# Nanobody design against a helix-hairpin-helix domain-containing protein

The starting design is a 116-residue nanobody, numbered sequentially, against a helix-hairpin-helix domain-containing protein. All structures and binding effects here are computed, not measured.

Target: MMWVEFVKSRQGLAYFAGDIVKMDEENAKTLIDEGFVKPSQQPDESDLPIDLPARSALIKEGLISKDAVLAAKEVLTDIKGIGEKTAAEIIEILGK

Starting nanobody: EVQLVESGGGLVQAGGSLGLSCSASGLIYRPVINGWYRQAPGKQREFVARILLLGNTKYADTVKGRFTISRDNAKNTVYLQMNSLKPEDTAVYYCSSLDSSGREYWGQGTLVTVSS

The two are predicted to dock like this:
Amino acid sequence: MMWVEFVKSRQGLAYFAGDIVKMDEENAKTLIDEGFVKPSQQPDESDLPIDLPARSALIKEGLISKDAVLAAKEVLTDIKGIGEKTAAEIIEILGK
Amino acid sequence: EVQLVESGGGLVQAGGSLGLSCSASGLIYRPVINGWYRQAPGKQREFVARILLLGNTKYADTVKGRFTISRDNAKNTVYLQMNSLKPEDTAVYYCSSLDSSGREYWGQGTLVTVSS
């Protein structure tokens, strides 16, 4: 298993440029050779504070950055596990 | 360059149906929230519908039960099926996309006119 970063999308894979994923080395070598990925390191999965309320729920929805969460501030309560109080706490912590 | 292009707008009689599409091209980062908004002349743009990465949907109360948002990830296309249309639904409809990097994109809009 190794980490790779997509530099362009490939038909049949649900990954985009900038996505960093862990895959088996044979698949990684094939995609490197075809120019879809480059070798990478295990990422910080998110720049969200480690103790941020509902951090895992945000990450599951693809909101992995402070900028993405703040841009989505009015829709946070649509995420399973995030109520109005939790959404307000998230925005207060990230907006300061 | 990321572009969102709406299509499917037009003139329709009250009680009729119309399907809108929003095709994305040039995507770099994964779309995580897609939405539809509308703006009638002289009014503020208002929320219509949105769909999250995991598939949860939300609708404005004024369209709930009549409109359906859906997404085809393989085609990078978002749809808005509009049924039981009313003259009050007349507006320019815009699609939006928020990506995993926090960037938001908007389409140019497509006009929907519902005649009485």

CDR1 lies against the target's Phe16, Ala17 and Asp19 and reaches its Gly62 and Val75. CDR2 spans target Lys60, Glu61, Val75, Asp78 and Ile79, while CDR3 rests on target Ala71 and Ala72. Each candidate mutates the baseline, the best design so far.

## The CDR2 tip

The first candidate has glutamate in place of Leu53, which packs against target Glu61 and hydrogen-bonds to it through the backbone. Predicted affinity falls, and no reliable pose emerges. Repulsion between the two glutamates is a plausible cause.

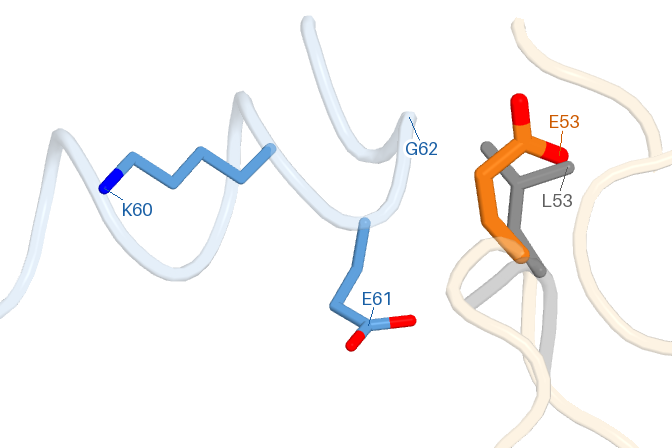
Glutamate in place of Leu53 near target Glu61, with the old side chain gray, the new one orange and target residues blue. In every panel, a dashed line is a polar contact in that particular model; the text follows the consensus of the predictions, so the two can differ.

Next come glutamine in place of Leu54, which lies against target Lys60 and Glu61, and arginine in place of Ser101, which grazes target Ser65, Asp67 and Ala68. The pair appears to boost modelled binding and joins the baseline. Gln54 keeps leucine's contacts and adds a hydrogen bond to the target's Lys60 backbone, while Arg101 makes only light contact. Binder Leu52 and Ser100 gain packing on target Val75 and Ile64, respectively. The amide's bond may help, though neither mutation is tested alone.

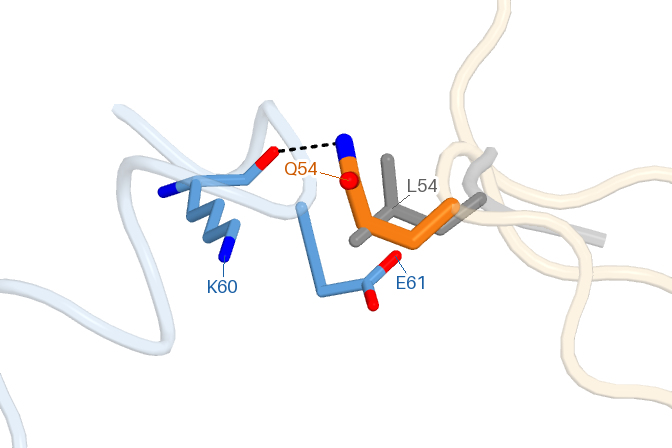
Glutamine in place of Leu54 beside target Lys60 and Glu61.

## CDR1 and its neighbours

This candidate puts asparagine in place of both Arg30 and Arg50, and leucine in place of Val32. The arginines form salt bridges with target Asp19 and Asp78, respectively, and the valine touches target Gly62. The predicted grip loosens greatly, leaving no dependable pose. Lost charge pairing or crowding by leucine could be responsible.

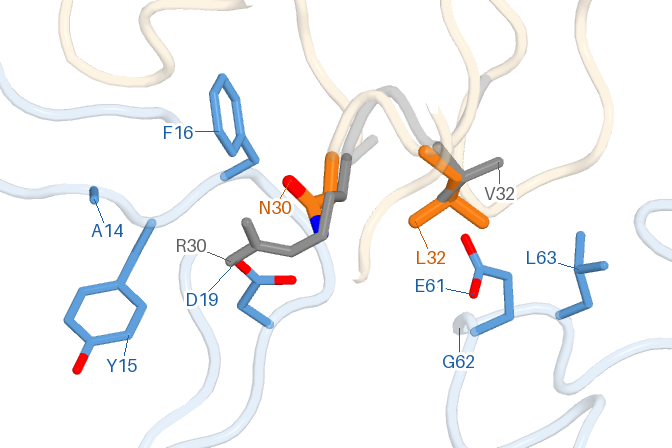
Asparagine in place of Arg30 and leucine in place of Val32, near target Phe16, Asp19 and Gly62.

Arginine in place of Leu53 changes the charge next to target Glu61. The computed outcome is negative for binding. Arg53 keeps leucine's contacts but forms no salt bridge, and Leu52 and Ser100 lose target contacts. With both charges faring worse, the position seems to prefer an uncharged side chain.

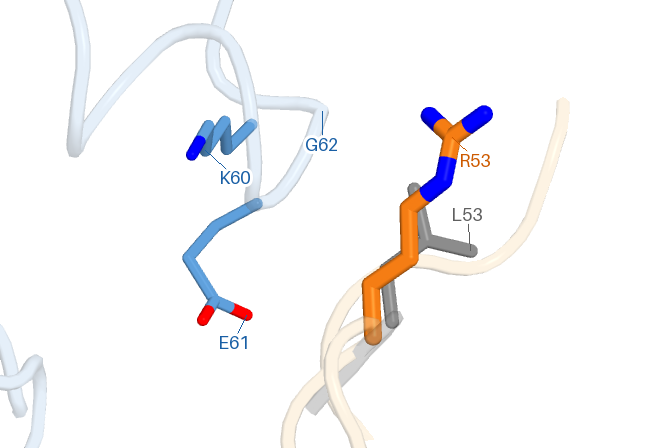
Arginine in place of Leu53 beside target Lys60, Glu61 and Gly62.

Threonine goes in place of both Tyr29, which rests on target Ala17, and Arg30, which engages target Ala14, Phe16 and Asp19. Methionine in place of Arg50, the partner of target Asp78, accompanies them. Predicted affinity decreases. Neither threonine holds the target, and neighbouring CDR1 contacts vanish. Met50 still packs on target Val75, while binder Lys58 takes over the salt bridge. CDR1's detachment may explain the decline.

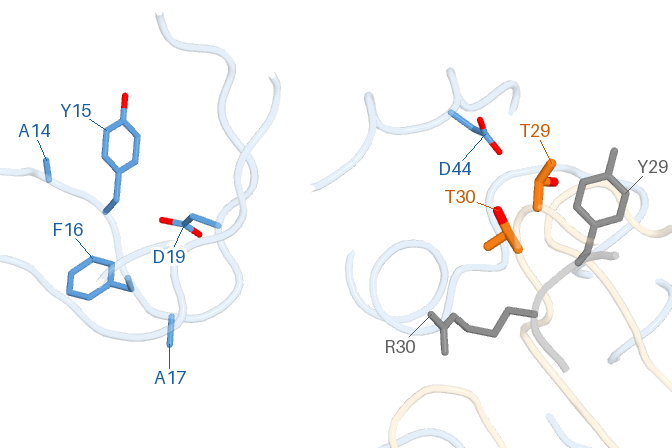
Threonines in place of Tyr29 and Arg30 near target Phe16, Ala17 and Asp19.

The next candidate has proline in place of Ile28, glutamine in place of Tyr29 and arginine in place of Gly102. The first two original residues contact target Ala17, and the glycine skims target Asp67, Ala68 and Ala71. The set appears to compromise modelled binding severely, and the pose is uncertain. Proline lacks a backbone NH and could disrupt position 28's hydrogen bond, while arginine may not fit.

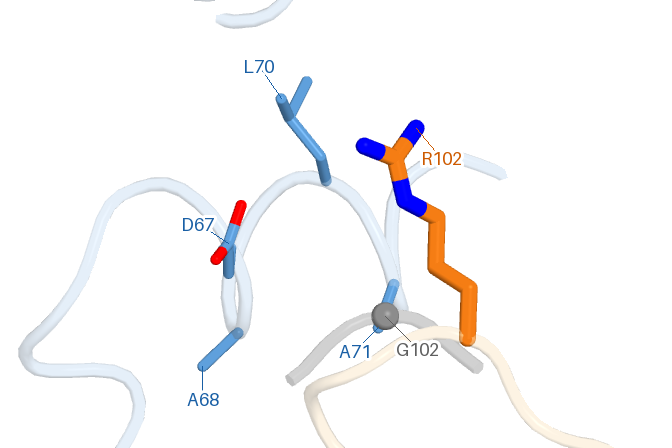
Arginine in place of Gly102 near target Asp67, Ala68 and Ala71.

Valine in place of Ile33 shortens a side chain lying against target Val75. The predicted grip is about unchanged, and Ile33 stays. Valine preserves that contact, suggesting either branched hydrophobe serves, although a few contacts change elsewhere.

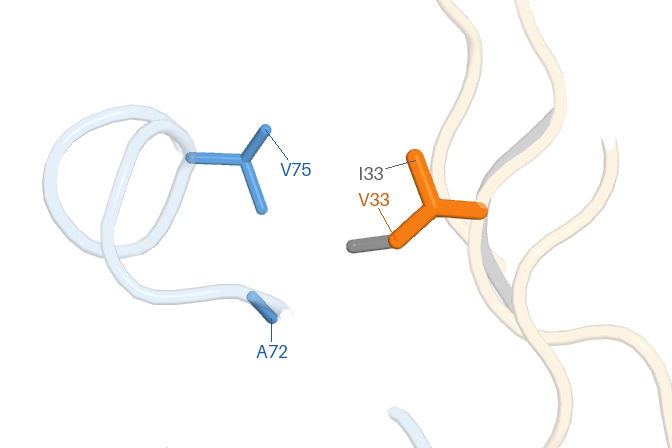
Valine in place of Ile33 beside target Ala72 and Val75.

## CDR3 and the helical face

Alanine in place of Arg30, the partner of target Asp19, comes with tryptophan in place of Asp99, which brushes target Ala68. The computed result is strongly negative, with no trustworthy pose. The lost salt bridge and the bulky ring are both possible causes.

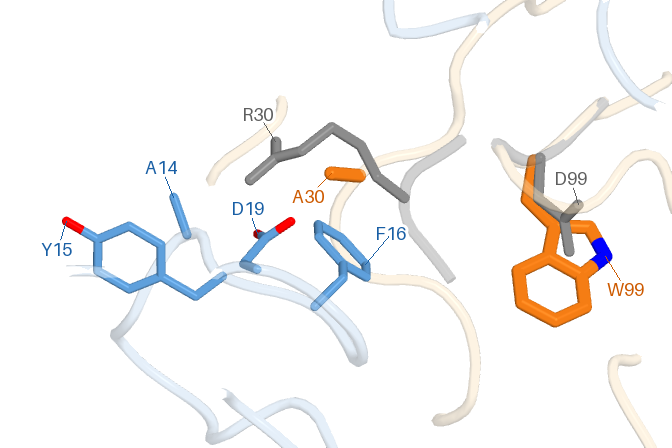
Alanine in place of Arg30 and tryptophan in place of Asp99, overlaid on the earlier pose near target Phe16 and Asp19.

Phenylalanine in place of Leu98 and histidine in place of Gly102 alter residues that pack on target Ala71 and Ala72 and skim target Asp67, Ala68 and Ala71, respectively. Predicted affinity drops sharply, and the binder finds no convincing placement. Small alanines let a helix approach closely, perhaps leaving no room for rings.

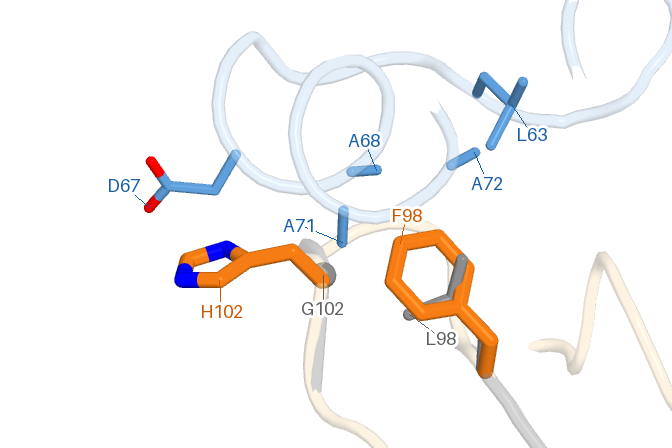
Phenylalanine in place of Leu98 and histidine in place of Gly102, overlaid on the earlier pose near target Ala68, Ala71 and Ala72.

Another candidate has glutamate in place of Leu52, alanine in place of Leu98 and glycine in place of Ser100. Leu52 sits among target Glu61, Val75, Asp78 and Ile79, Leu98 covers target Ala71 and Ala72, and Ser100 meets target Ile64 and Ser65. Modelled binding suffers badly, without a reliable pose. Removing hydrophobic packing while placing a negative charge between two acids probably contributes.

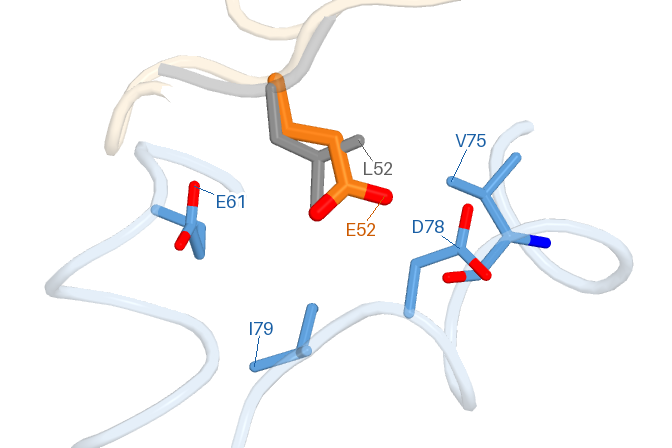
Glutamate in place of Leu52, overlaid on the earlier pose among target Glu61, Val75, Asp78 and Ile79.

## Around target Glu61, Gly62 and Asp78

Arginine in place of Leu53, beside target Glu61, returns with glycine in place of Asn56, which hydrogen-bonds to the target's Asp78 backbone. The predicted grip loosens. Gly56 makes no lasting contact, and Leu52 and Ser100 suffer the same losses as with Arg53 alone, so the arginine may account for the result.

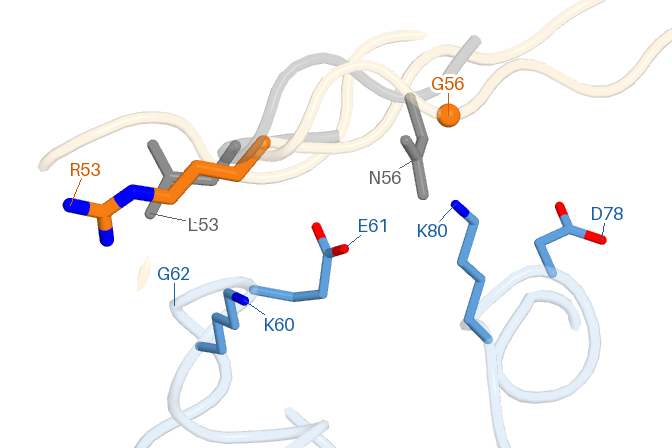
Arginine in place of Leu53 and glycine in place of Asn56, near target Glu61 and Asp78.

Arginine in place of Leu53 is then paired with lysine in place of Arg50, which contacts target Val75 and Asp78. The computed outcome is heavily negative, with no settled pose. Arg53 alone costs less, suggesting that lysine, despite its charge, substitutes poorly for Arg50 in this combination.

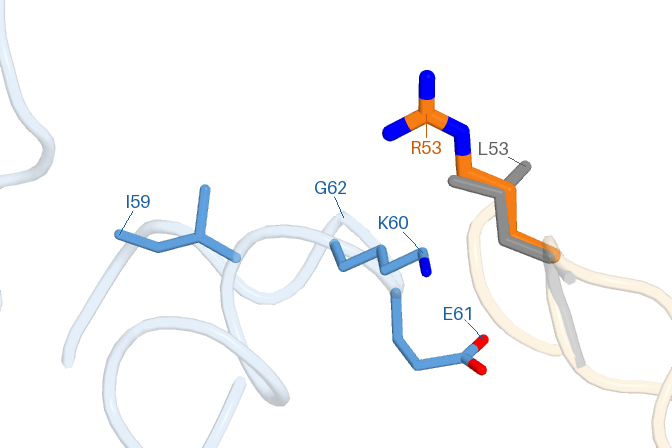
Arginine in place of Leu53, overlaid on the earlier pose near target Lys60 and Glu61.

Alanine in place of Val32 trims the side chain facing target Gly62. Predicted affinity rises, and Ala32 enters the baseline. It touches both Gly62 and Leu63 of the target, although binder Arg30 loses its hydrogen bond to target Ala14. The smaller side chain probably lets CDR1 settle closer to this loop.

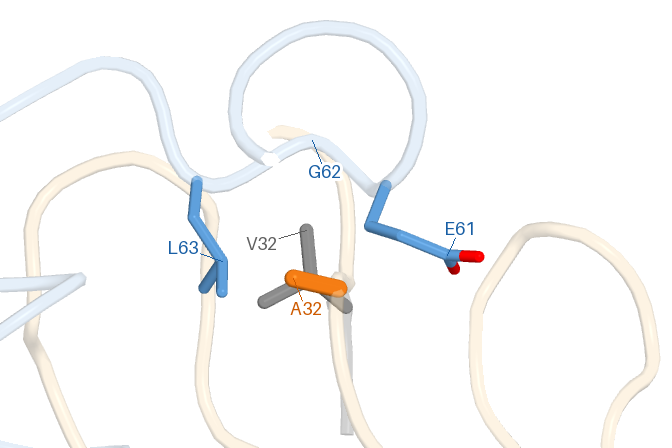
Alanine in place of Val32 beside target Gly62 and Leu63.

## The interface rim

This candidate has leucine in place of Pro31, threonine in place of Asn56 and asparagine in place of Arg103. Pro31 touches target Phe16, Asn56 bonds to the target's Asp78 backbone, and Arg103 has no stable partner. Together they appear to boost modelled binding, and all are kept. Leu31 and Asn103 make no steady contact, Thr56 only grazes target Asp78, and binder Lys58 stops packing there. These contacts do not explain the gain.

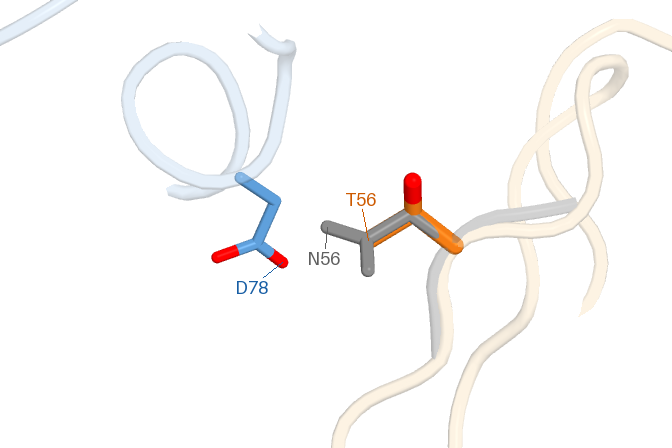
Threonine in place of Asn56 near target Asp78, with the old binder overlaid on the new pose.

Glutamate in place of Arg30 reverses the charge of a residue that by now has no steady target contact. The predicted grip is essentially unchanged, so Arg30 stays. The pose shifts, but Glu30 is also unengaged, which probably explains the tolerance.

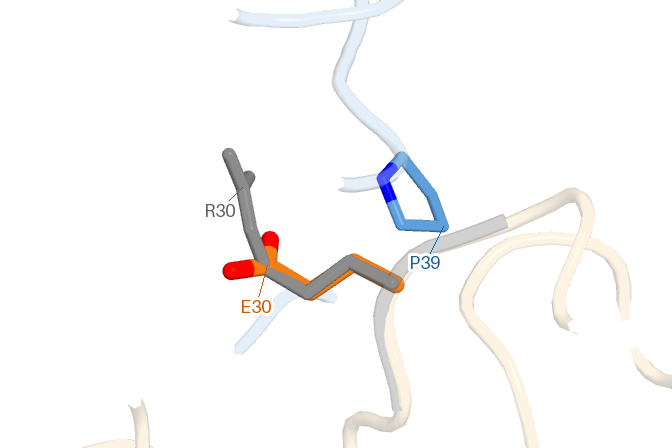
Glutamate in place of Arg30, with target Pro39 shown and the old binder overlaid on the new pose.

Phenylalanine in place of Leu52, which contacts target Glu61, Val75, Asp78 and Ile79, comes with arginine in place of Ser100 and aspartate in place of Arg101, both now holding target Ile64 and Ser65. The computed outcome is strongly negative. Arg100 gains a salt bridge to target Asp44 but loses the backbone bond to target Ile64. Phe52 loses target Glu61, and Asp101 makes only glancing contacts, including with the like-charged target Asp67. These losses seem to outweigh the new bridge.

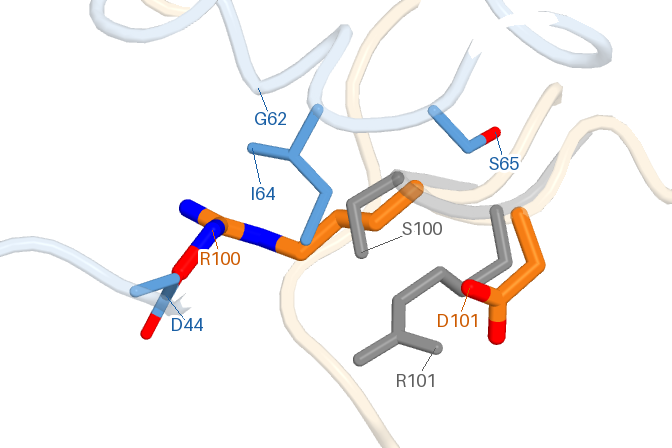
Arginine in place of Ser100 and aspartate in place of Arg101 near target Asp44, Ile64 and Ser65, with the old binder overlaid on the new pose.

## What this target wants

The best design carries Leu31, Ala32, Gln54, Thr56, Arg101 and Asn103. Its predicted binding is far better than the starting design's, with moderate confidence in the interface.

Final nanobody: EVQLVESGGGLVQAGGSLGLSCSASGLIYRLAINGWYRQAPGKQREFVARILLQGTTKYADTVKGRFTISRDNAKNTVYLQMNSLKPEDTAVYYCSSLDSRGNEYWGQGTLVTVSS

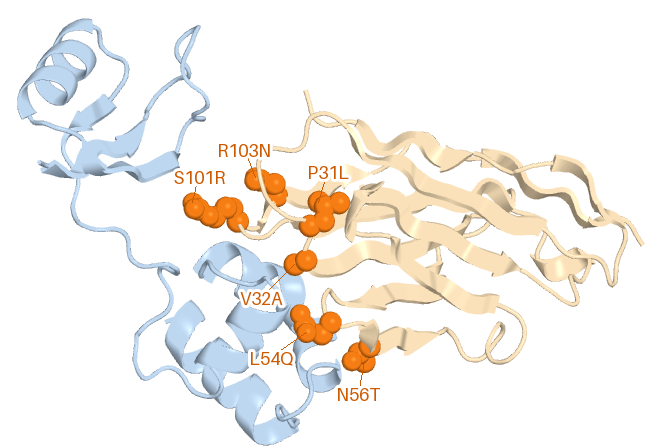
The final complex, target pale blue and binder pale orange, with side chains that differ from the start as orange spheres.

The predictions favor a binder centred on target Lys60 through Ser65 and the neighbouring surface from Ala71 to Ile79. The best-isolated preferences on the binder are a small residue at 32, leucine over charged residues at 53, and isoleucine or valine at 33. Evidence from combined mutations supports leucines at 52 and 98 for hydrophobic packing, Arg50 against target Asp78, Gln54 bonding to the target's Lys60 backbone, and Ser100 and Arg101 along target Ile64 and Ser65.

The predictions discourage bulky additions at binder positions 98, 99 and 102 and acidic residues facing the target's acids, though most of these are tested only in combination. CDR1's early contacts around target Phe16 appear dispensable in the final design.